# Mutating a minibinder against a halobacterial acetyltransferase

The site on this acetyltransferase from Halobacteria poses a mixed chemical problem. Aromatic and aliphatic side chains lie among charged groups and exposed backbone, spread over helices, strands and loops. A binder has to cover the greasy parts without burying polar atoms that then lack a partner.

Target sequence: MVRAYEPSDAEDLWTLKRAFERGLGAGTGNEEKEAVYEAKLDESYREEYLDWVGRCITEDRRSVQVGERDDELVGYVFVLPESLAYIWDAAVLNEVYVDPAYRGTDLGDALMEGALAYARDMDLPLDRMVLDVDRENDRAQAFYERWGFEHWGEMVGRDL

Starting binder sequence: SMKERVREFLEHFDKETMRLIAEAIRRRIEEEGAEVLGGAAYYFFGYLTVYVYYRDPDGEERLMKLELNEEEVEALLEEGLEMR

Backbone model:
């Protein structure tokens, strides 16, 4: 079952968020980078993150949607709400995560459908959703490709 | 002071101030011969994250991700104010 996140879900969401972050760190294969991800997951970060989530769902309930099985949260999706971000042209899929035990079920698809429905309702100038995914995360890339995401250039950095 | 304005913006996200910052980013990119096509920005946990969609001088569409600290935001806001 996919439904809107509620404040009572905070503890379970934080568990999923930590799993999401650990997957990003481990997927790089860089011990130093992995340690940076672990270090940022302290109590101060938890409070700030859950407060930010709370503000997002106050602006639009669809900003954070959760996947539930047997009264446990096993996945989530987080789309940035227009009112709390400066969105010039396109929606941003901020985070998506599915517990490994539920990968290969329809849960990931249900979460993505919820995110896309919200994004389409935003009526942004570009009819597009963008996300940032690590190139070394082959499983995530395969999932996004199945949903029609295509590589849209390379992530490049520059000083301003 | 400018530092106080930046801190207030980062605490109470303000779309007008973000527009000034975005215009400064656009100018810097377009001075390099690129064309900004769009973007998105949000603030979380000490950083302003900015995605910029642009066409480079070779005609290829690209995505840039910037993670800006307070000092970098200040510099961009100062630049945006000079542009009005």
């Amino acid at each position: 079952m996919v439904r809107a996140y509620e404040p009572s879900d905070a503890e379970d969401l934080w568990t999923l968020k930590r799993a999401f972050e650990r997957g990003l760190g481990a997927g790089t294969g860089n011990e130093e980078k992995e340690a940076v991800y672990e270090a940022k997951l302290d109590e101060s970060y938890r409070e700030e993150y859950l407060d930010w989530v709370g503000r997002c769902i106050t602006e639009d309930r669809r900003s954070v949607q959760v996947g539930e099985r047997d009264d446990e949260l096993v996945g989530y999706v987080f789309v940035l709400p227009e009112s709390l971000a400066y969105i010039w042209d396109a929606a941003v899929l901020n985070e998506v995560y599915v517990d490994p035990a539920y990968r290969g079920t329809d849960l990931g698809d249900a979460l993505m459908e919820g995110a896309l429905a919200y994004a389409r309702d935003m009526d942004l100038p570009l009819d597009r959703m963008v996300l940032d995914v690590d190139r070394e995360n082959d499983r995530a890339q395969a999932f996004y490709e199945r949903w029609g995401f295509e590589h849209w250039g390379e992530m490049v950095g520059r000083d301003l | 002071s400018m530092k106080e304005r930046v801190r207030e913006f980062l605490e109470h996200f303000d779309k007008e101030t973000m527009r000034l910052i975005a215009e400064a980013i656009r100018r810097r990119i377009e001075e390099e011969g690129a064309e900004v096509l769009g973007g998105a920005a949000y603030y979380f946990f000490g950083y302003l994250t900015v995605y910029v969609y642009y066409r480079d001088p070779d005609g290829e569409e690209r995505l840039m991700k910037l993670e800006l600290n307070e000092e970098e935001v200040e510099a961009l806001l100062e630049e945006g104010l000079e542009m009005r």

The binder has 84 residues, and its first strand runs along the target's Y86 to D89, pairing backbone to backbone. All structures and binding outcomes here are computed, and none has been measured. Each variant mutates the current lead, initially the starting design, and is compared with it.

## A40Y

Binder A40, in the first strand, only grazes the target's Y86, I87, W88, A90 and V92. With tyrosine here, predicted binding is reduced, and the starting design remains the lead.

The variant has no reliably modelled placement on the target. Light contact need not mean spare room: with so many neighbors, a ring probably cannot fit without pushing the paired backbones apart.

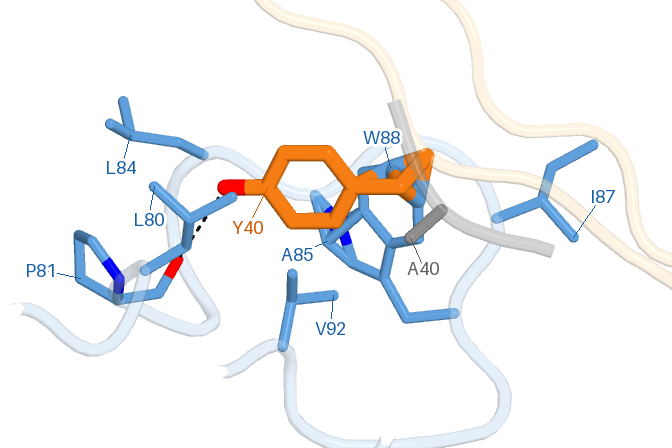
Binder mutation A40Y near target I87, W88 and V92, with the old side chain gray, the new one orange and target residues blue. Each close-up shows one of several predicted models, with close polar atoms joined by dashes; the description keeps to bonds found in a majority of the models.

## L37R and Y51N

Binder L37, in the first strand, brushes target D89, while binder Y51, in the second, rests against target D132. The double mutant comes out behind in the prediction and is dropped.

Its position on the target is uncertain. Losing the tyrosine's broad surface could be costly, as could adding a charge at 37, but the two effects cannot be separated.

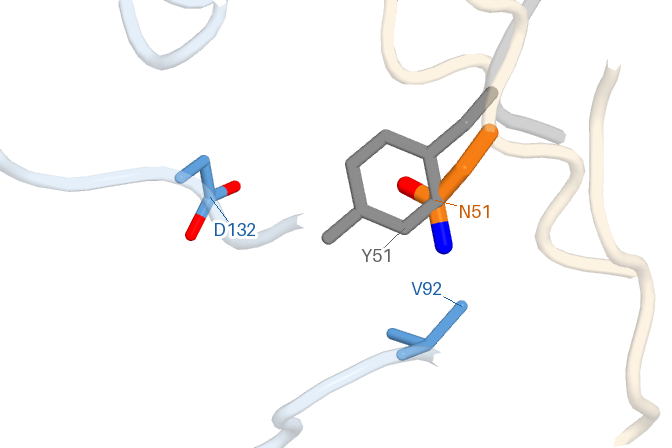
Binder mutation Y51N with target V92 and D132.

## R62F

Binder R62, in the third strand, makes only glancing contact with target W152, G153 and E154. Phenylalanine leaves predicted binding essentially unchanged, so the lead keeps arginine.

The new ring lies against target E154. A carboxylate is an unrewarding neighbor for a hydrophobic ring, which may explain why the closer contact brings no benefit.

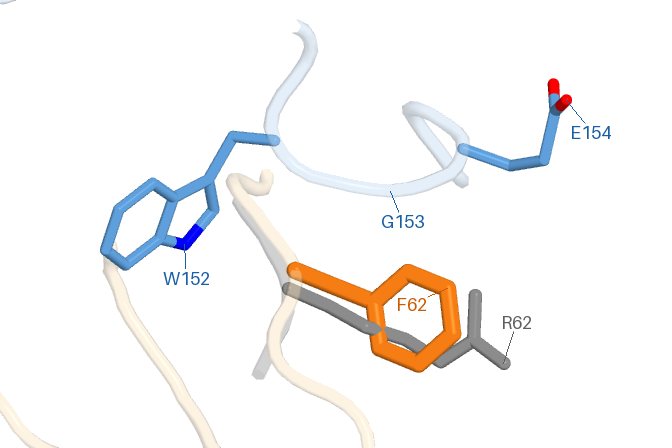
Binder mutation R62F beside target W152, G153 and E154.

## A40S and F45H

Binder A40 sits lightly against the target around W88 and A90, and binder F45, in the loop after the first strand, leans on the target's helical Y45 and E48. Predicted binding is improved, and this variant becomes the current lead.

S40 contacts target W88 and hydrogen-bonds to the backbone of target A90. H45 keeps the phenylalanine's contacts and adds hydrogen bonding to target E48. Both mutations offer a polar group with little change in size, a plausible reason for the gain, though neither can be credited alone.

The surroundings shift too. Binder F9 now engages target Y86 and binder M18 reaches target I87, while binder F13 leaves target L84 and A85, and binder A22 leaves target W88.

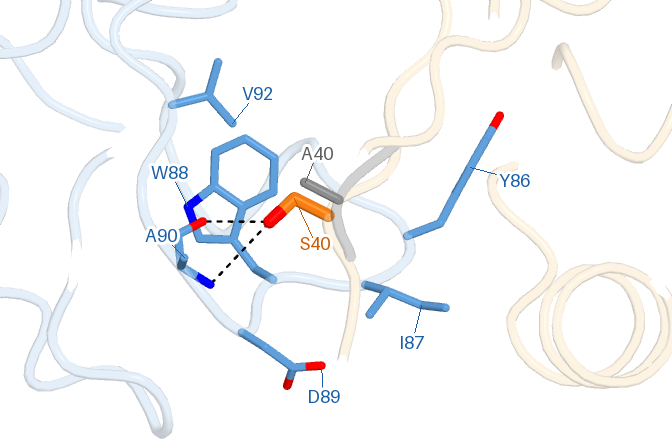
Binder mutation A40S among target residues including W88, D89 and A90.

## L48R

Binder L48, in the second strand, lies against the ring of target Y86. Arginine is predicted to be severely damaging and is not kept.

No dependable complex emerges. Target Y86 also contacts binder F9 and F13, so the leucine probably belongs to a hydrophobic cluster that accommodates a long, charged side chain poorly.

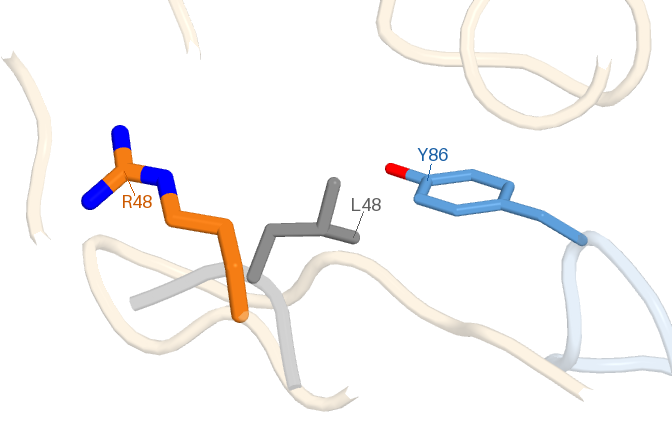
Binder mutation L48R near target Y86, with the variant overlaid on the earlier design's pose.

## R28N

Binder R28, in the second helix, touches target R158 and L160, which brings two positive charges close together. The asparagine variant is predicted to bind more weakly, and R28 stays.

N28 hardly reaches target R158 and no longer meets L160. Elsewhere, binder R62 gains a salt bridge to target E154, but binder F9 and A41 lose their backbone hydrogen bonds with target Y86, and F9 its packing there. The arginine's reach may help seat the binder, outweighing any repulsion.

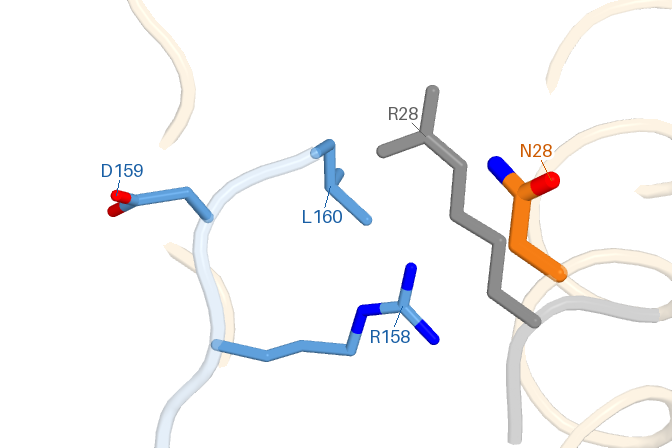
Binder mutation R28N beside target R158, D159 and L160.

## H45N and E61R

Binder H45 contacts target Y45 and hydrogen-bonds to target E48. Binder E61, in the third strand, forms a salt bridge with target R128 and touches W152. With both replaced, the modelled interface deteriorates sharply, and the lead stands.

The prediction cannot settle on a binding arrangement. One mutation removes a ring and the other turns an attractive charge pair into a repulsive one, so either could be responsible.

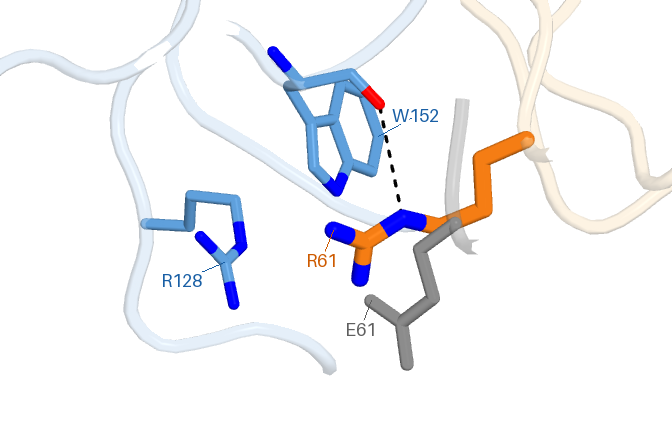
Binder mutation E61R with target R128 and W152.

## F13Q

Binder F13, in the loop after the first helix, rests on target Y86. The glutamine variant is predicted to bind much more tightly and takes over as the current lead.

Q13 keeps the contact with target Y86, adds one with L84 and hydrogen-bonds to the L84 backbone. Glutamine likely suits this spot because its methylenes can lie against hydrophobic groups while its amide satisfies a backbone atom that phenylalanine cannot. Farther away, binder Y51 gains contact with target V130, and binder Y53 loses it with target W152.

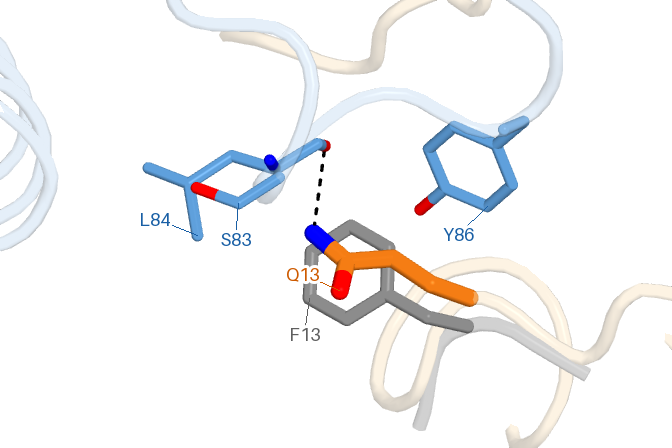
Binder mutation F13Q beside target S83, L84 and Y86.

## S40F

Binder S40 nestles against target W88 and bonds to the backbone of target A90. Phenylalanine puts the variant far behind in the prediction, so serine is retained.

The binder can no longer be placed with confidence. The hydrogen bond is necessarily gone, but alanine lacked it too and still gave a complex. Together with A40Y, this suggests that bulk is the main problem.

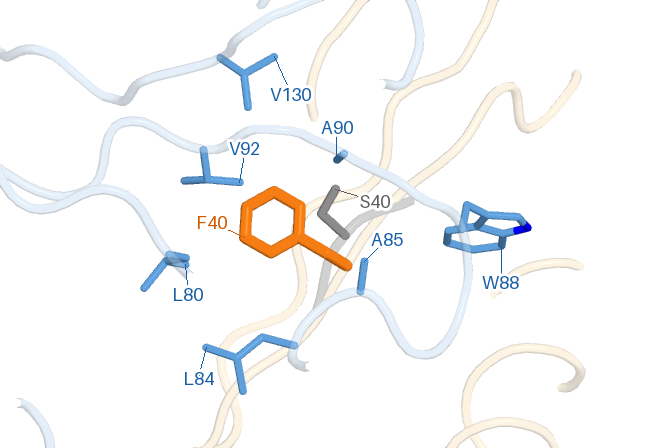
Binder mutation S40F surrounded by target residues including W88, A90 and V92.

## H45N

Here binder H45, the partner of target Y45 and E48, is mutated alone. Predicted binding is greatly reduced, and the histidine stays.

No trustworthy bound structure results. Asparagine can donate hydrogen bonds, but it is shorter and lacks the ring that phenylalanine and histidine share, so ring packing probably matters here. This mutation is enough to account for the earlier result with E61R, leaving that charge reversal's own effect unknown.

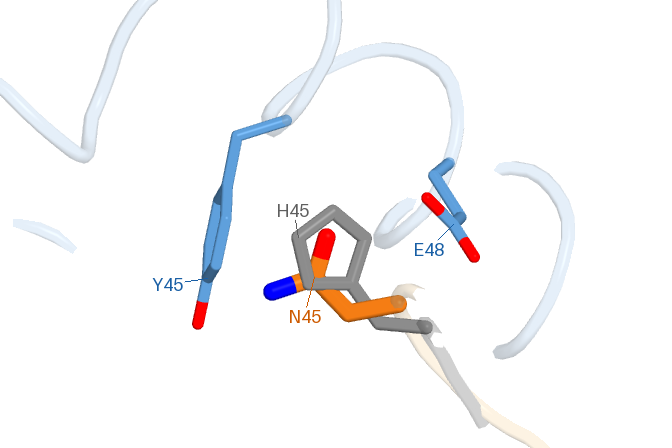
Binder mutation H45N with target Y45 and E48.

## G38A and S40A

Binder G38, in the first strand, skims target D89 and L126, and binder S40 meets target W88 and A90. The pair of alanines is predicted to be highly damaging and is discarded.

The binding mode is unresolved. Since the starting design accommodates A40, suspicion falls on G38A, whose methyl group might crowd the target or disturb the strand. Loss of the serine's hydrogen bond may also contribute, and neither mutation is isolated.

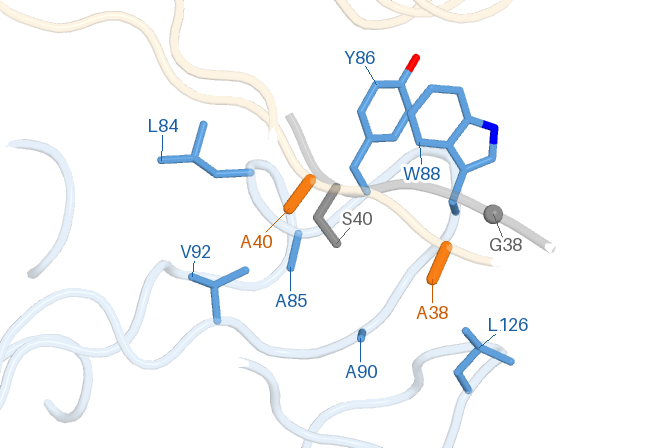
Binder mutations G38A and S40A near target W88, A90, V92 and L126.

## F44Y and E61R

Binder F44, in the first strand, sits among the target's helical Y45, E48, Y49 and W52, while binder E61 pairs with target R128. This variant is predicted to bind far more weakly, and the lead is unaltered.

Again there is no credible placement. A hydroxyl could go unsatisfied in the aromatic pocket, and R61 could repel target R128. Neither mutation appears alone, so the blame remains undivided.

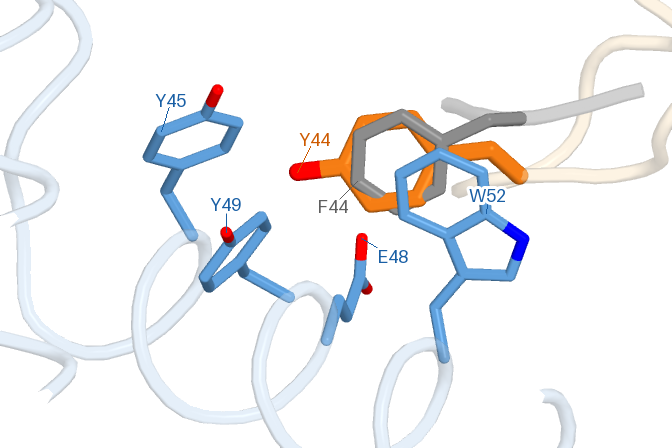
Binder mutation F44Y among target Y45, E48, Y49 and W52.

## L37Y

In the current lead, binder L37 has only marginal contact with target L126. With tyrosine, the modelled interface improves, and the variant becomes the new lead.

Y37 lies against target L126 and hydrogen-bonds to target R128. The longer side chain appears to span a gap, presenting its ring to the leucine and its hydroxyl to the arginine.

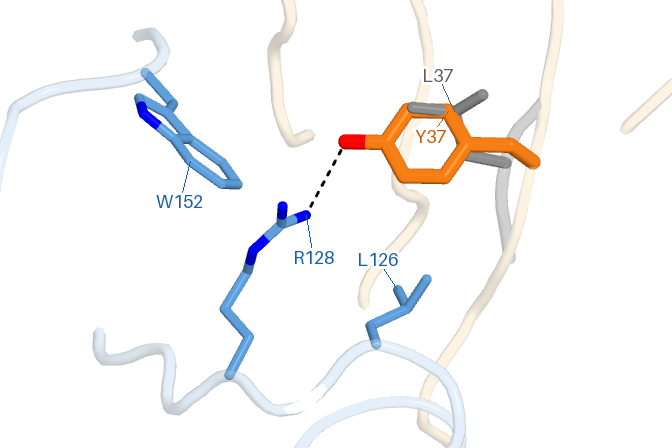
Binder mutation L37Y with target L126, R128 and W152.

## Y53W

Binder Y53, in the second strand, covers target A90, L126 and V130. Tryptophan comes out behind in the prediction, so tyrosine remains.

W53 keeps target A90 and L126 but exchanges V130 for R128 and W152. Binder S40 gains a hydrogen bond to the backbone of target D89, while binder R28 and L76 lose touch with target L160. The larger ring may fit the hydrophobic patch less well, although the contacts do not establish the cause.

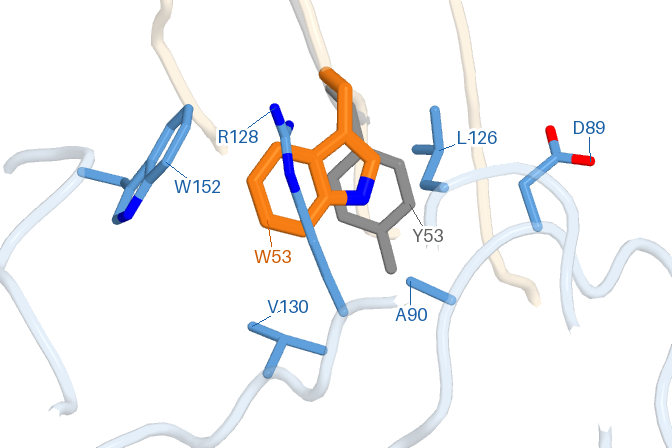
Binder mutation Y53W near target A90, L126, R128, V130 and W152.

## R62Q

Binder R62 now just brushes target W152. Glutamine is predicted to be tolerated, with no real gain, and is not carried forward.

Q62 hydrogen-bonds to the backbone of target G153, but binder L63 loses its backbone pairing with target W152, and binder R28 and L76 leave target L160. These changes may cancel. With three unlike side chains faring similarly, position 62 seems to contribute little.

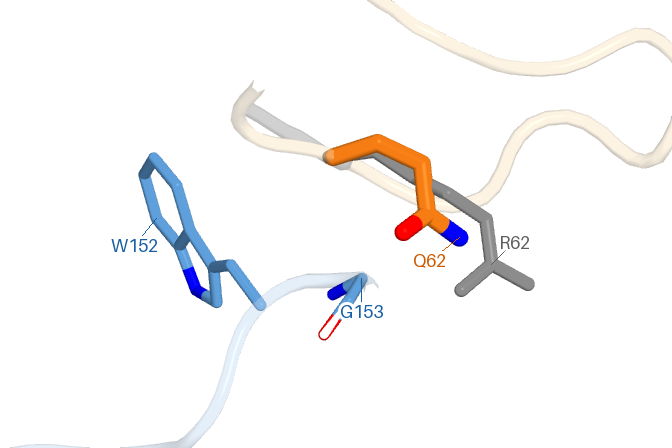
Binder mutation R62Q beside target W152 and G153.

## L66E

Binder L66, in the third strand, touched target L160 in the starting design but has no persistent partner on the target in the current lead. With glutamate, predicted binding is drastically reduced, and leucine is kept.

E66 makes no lasting target contact either, so the contacts do not explain the result. One possibility is that the leucine supports the binder's own hydrophobic core, which a charge would disrupt.

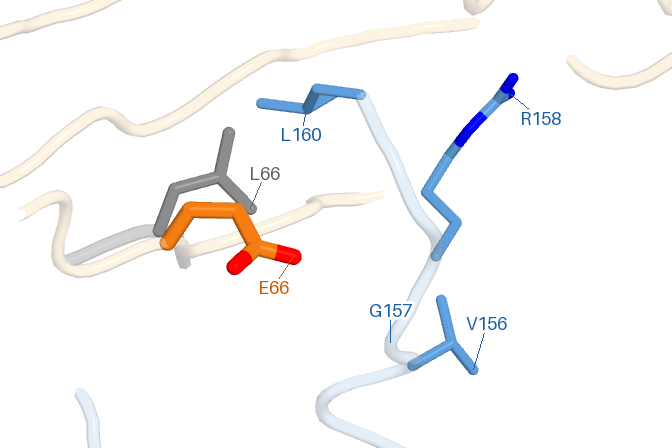
Binder mutation L66E near target V156, G157, R158 and L160.

## The final design

The best design overall carries F13Q, L37Y, A40S and F45H. Its interface is modelled with confidence, and it is predicted to bind much more tightly than the starting design.

Final binder sequence: SMKERVREFLEHQDKETMRLIAEAIRRRIEEEGAEVYGGSAYYFHGYLTVYVYYRDPDGEERLMKLELNEEEVEALLEEGLEMR

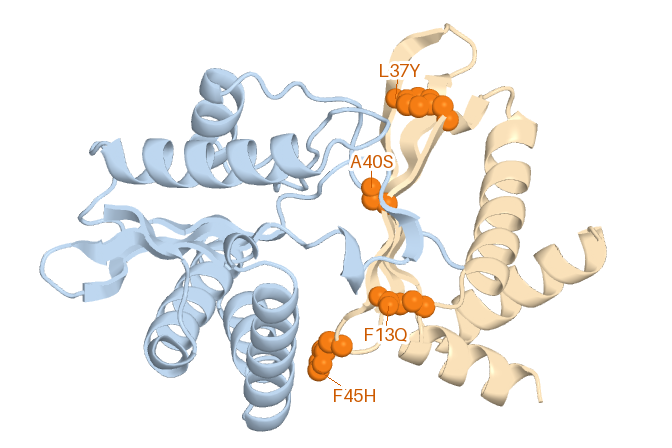
The whole final complex, with the target pale blue, the binder pale orange and side chains that differ from the start as orange spheres.

## What this target wants from a binder

The predictions favor a binder strand whose backbone, at G39 and A41, pairs with the target's Y86 to D89 segment. Binder position 40 should be small, with serine able to bond to target A90, and glycine is the cautious choice at 38.

Around that strand, they favor side chains that combine packing with a hydrogen bond: binder Q13 at target L84 and Y86, binder Y37 at target L126 and R128, and the ring of binder H45 at target Y45 and E48.

Hydrophobic contact comes from binder L48 on target Y86, binder Y53 on target A90, L126 and V130, and binder F44 in the target's aromatic pocket. Binder E61 and K65 form salt bridges with target R128 and D132, though the individual worth of F44 and these charges is untested. Binder position 62 appears permissive.

The predictions disfavor aromatic rings at binder position 40, tryptophan at 53, asparagine at 28 or 45, and a charge in place of L48 or L66, even though L66 lies outside the final modelled interface.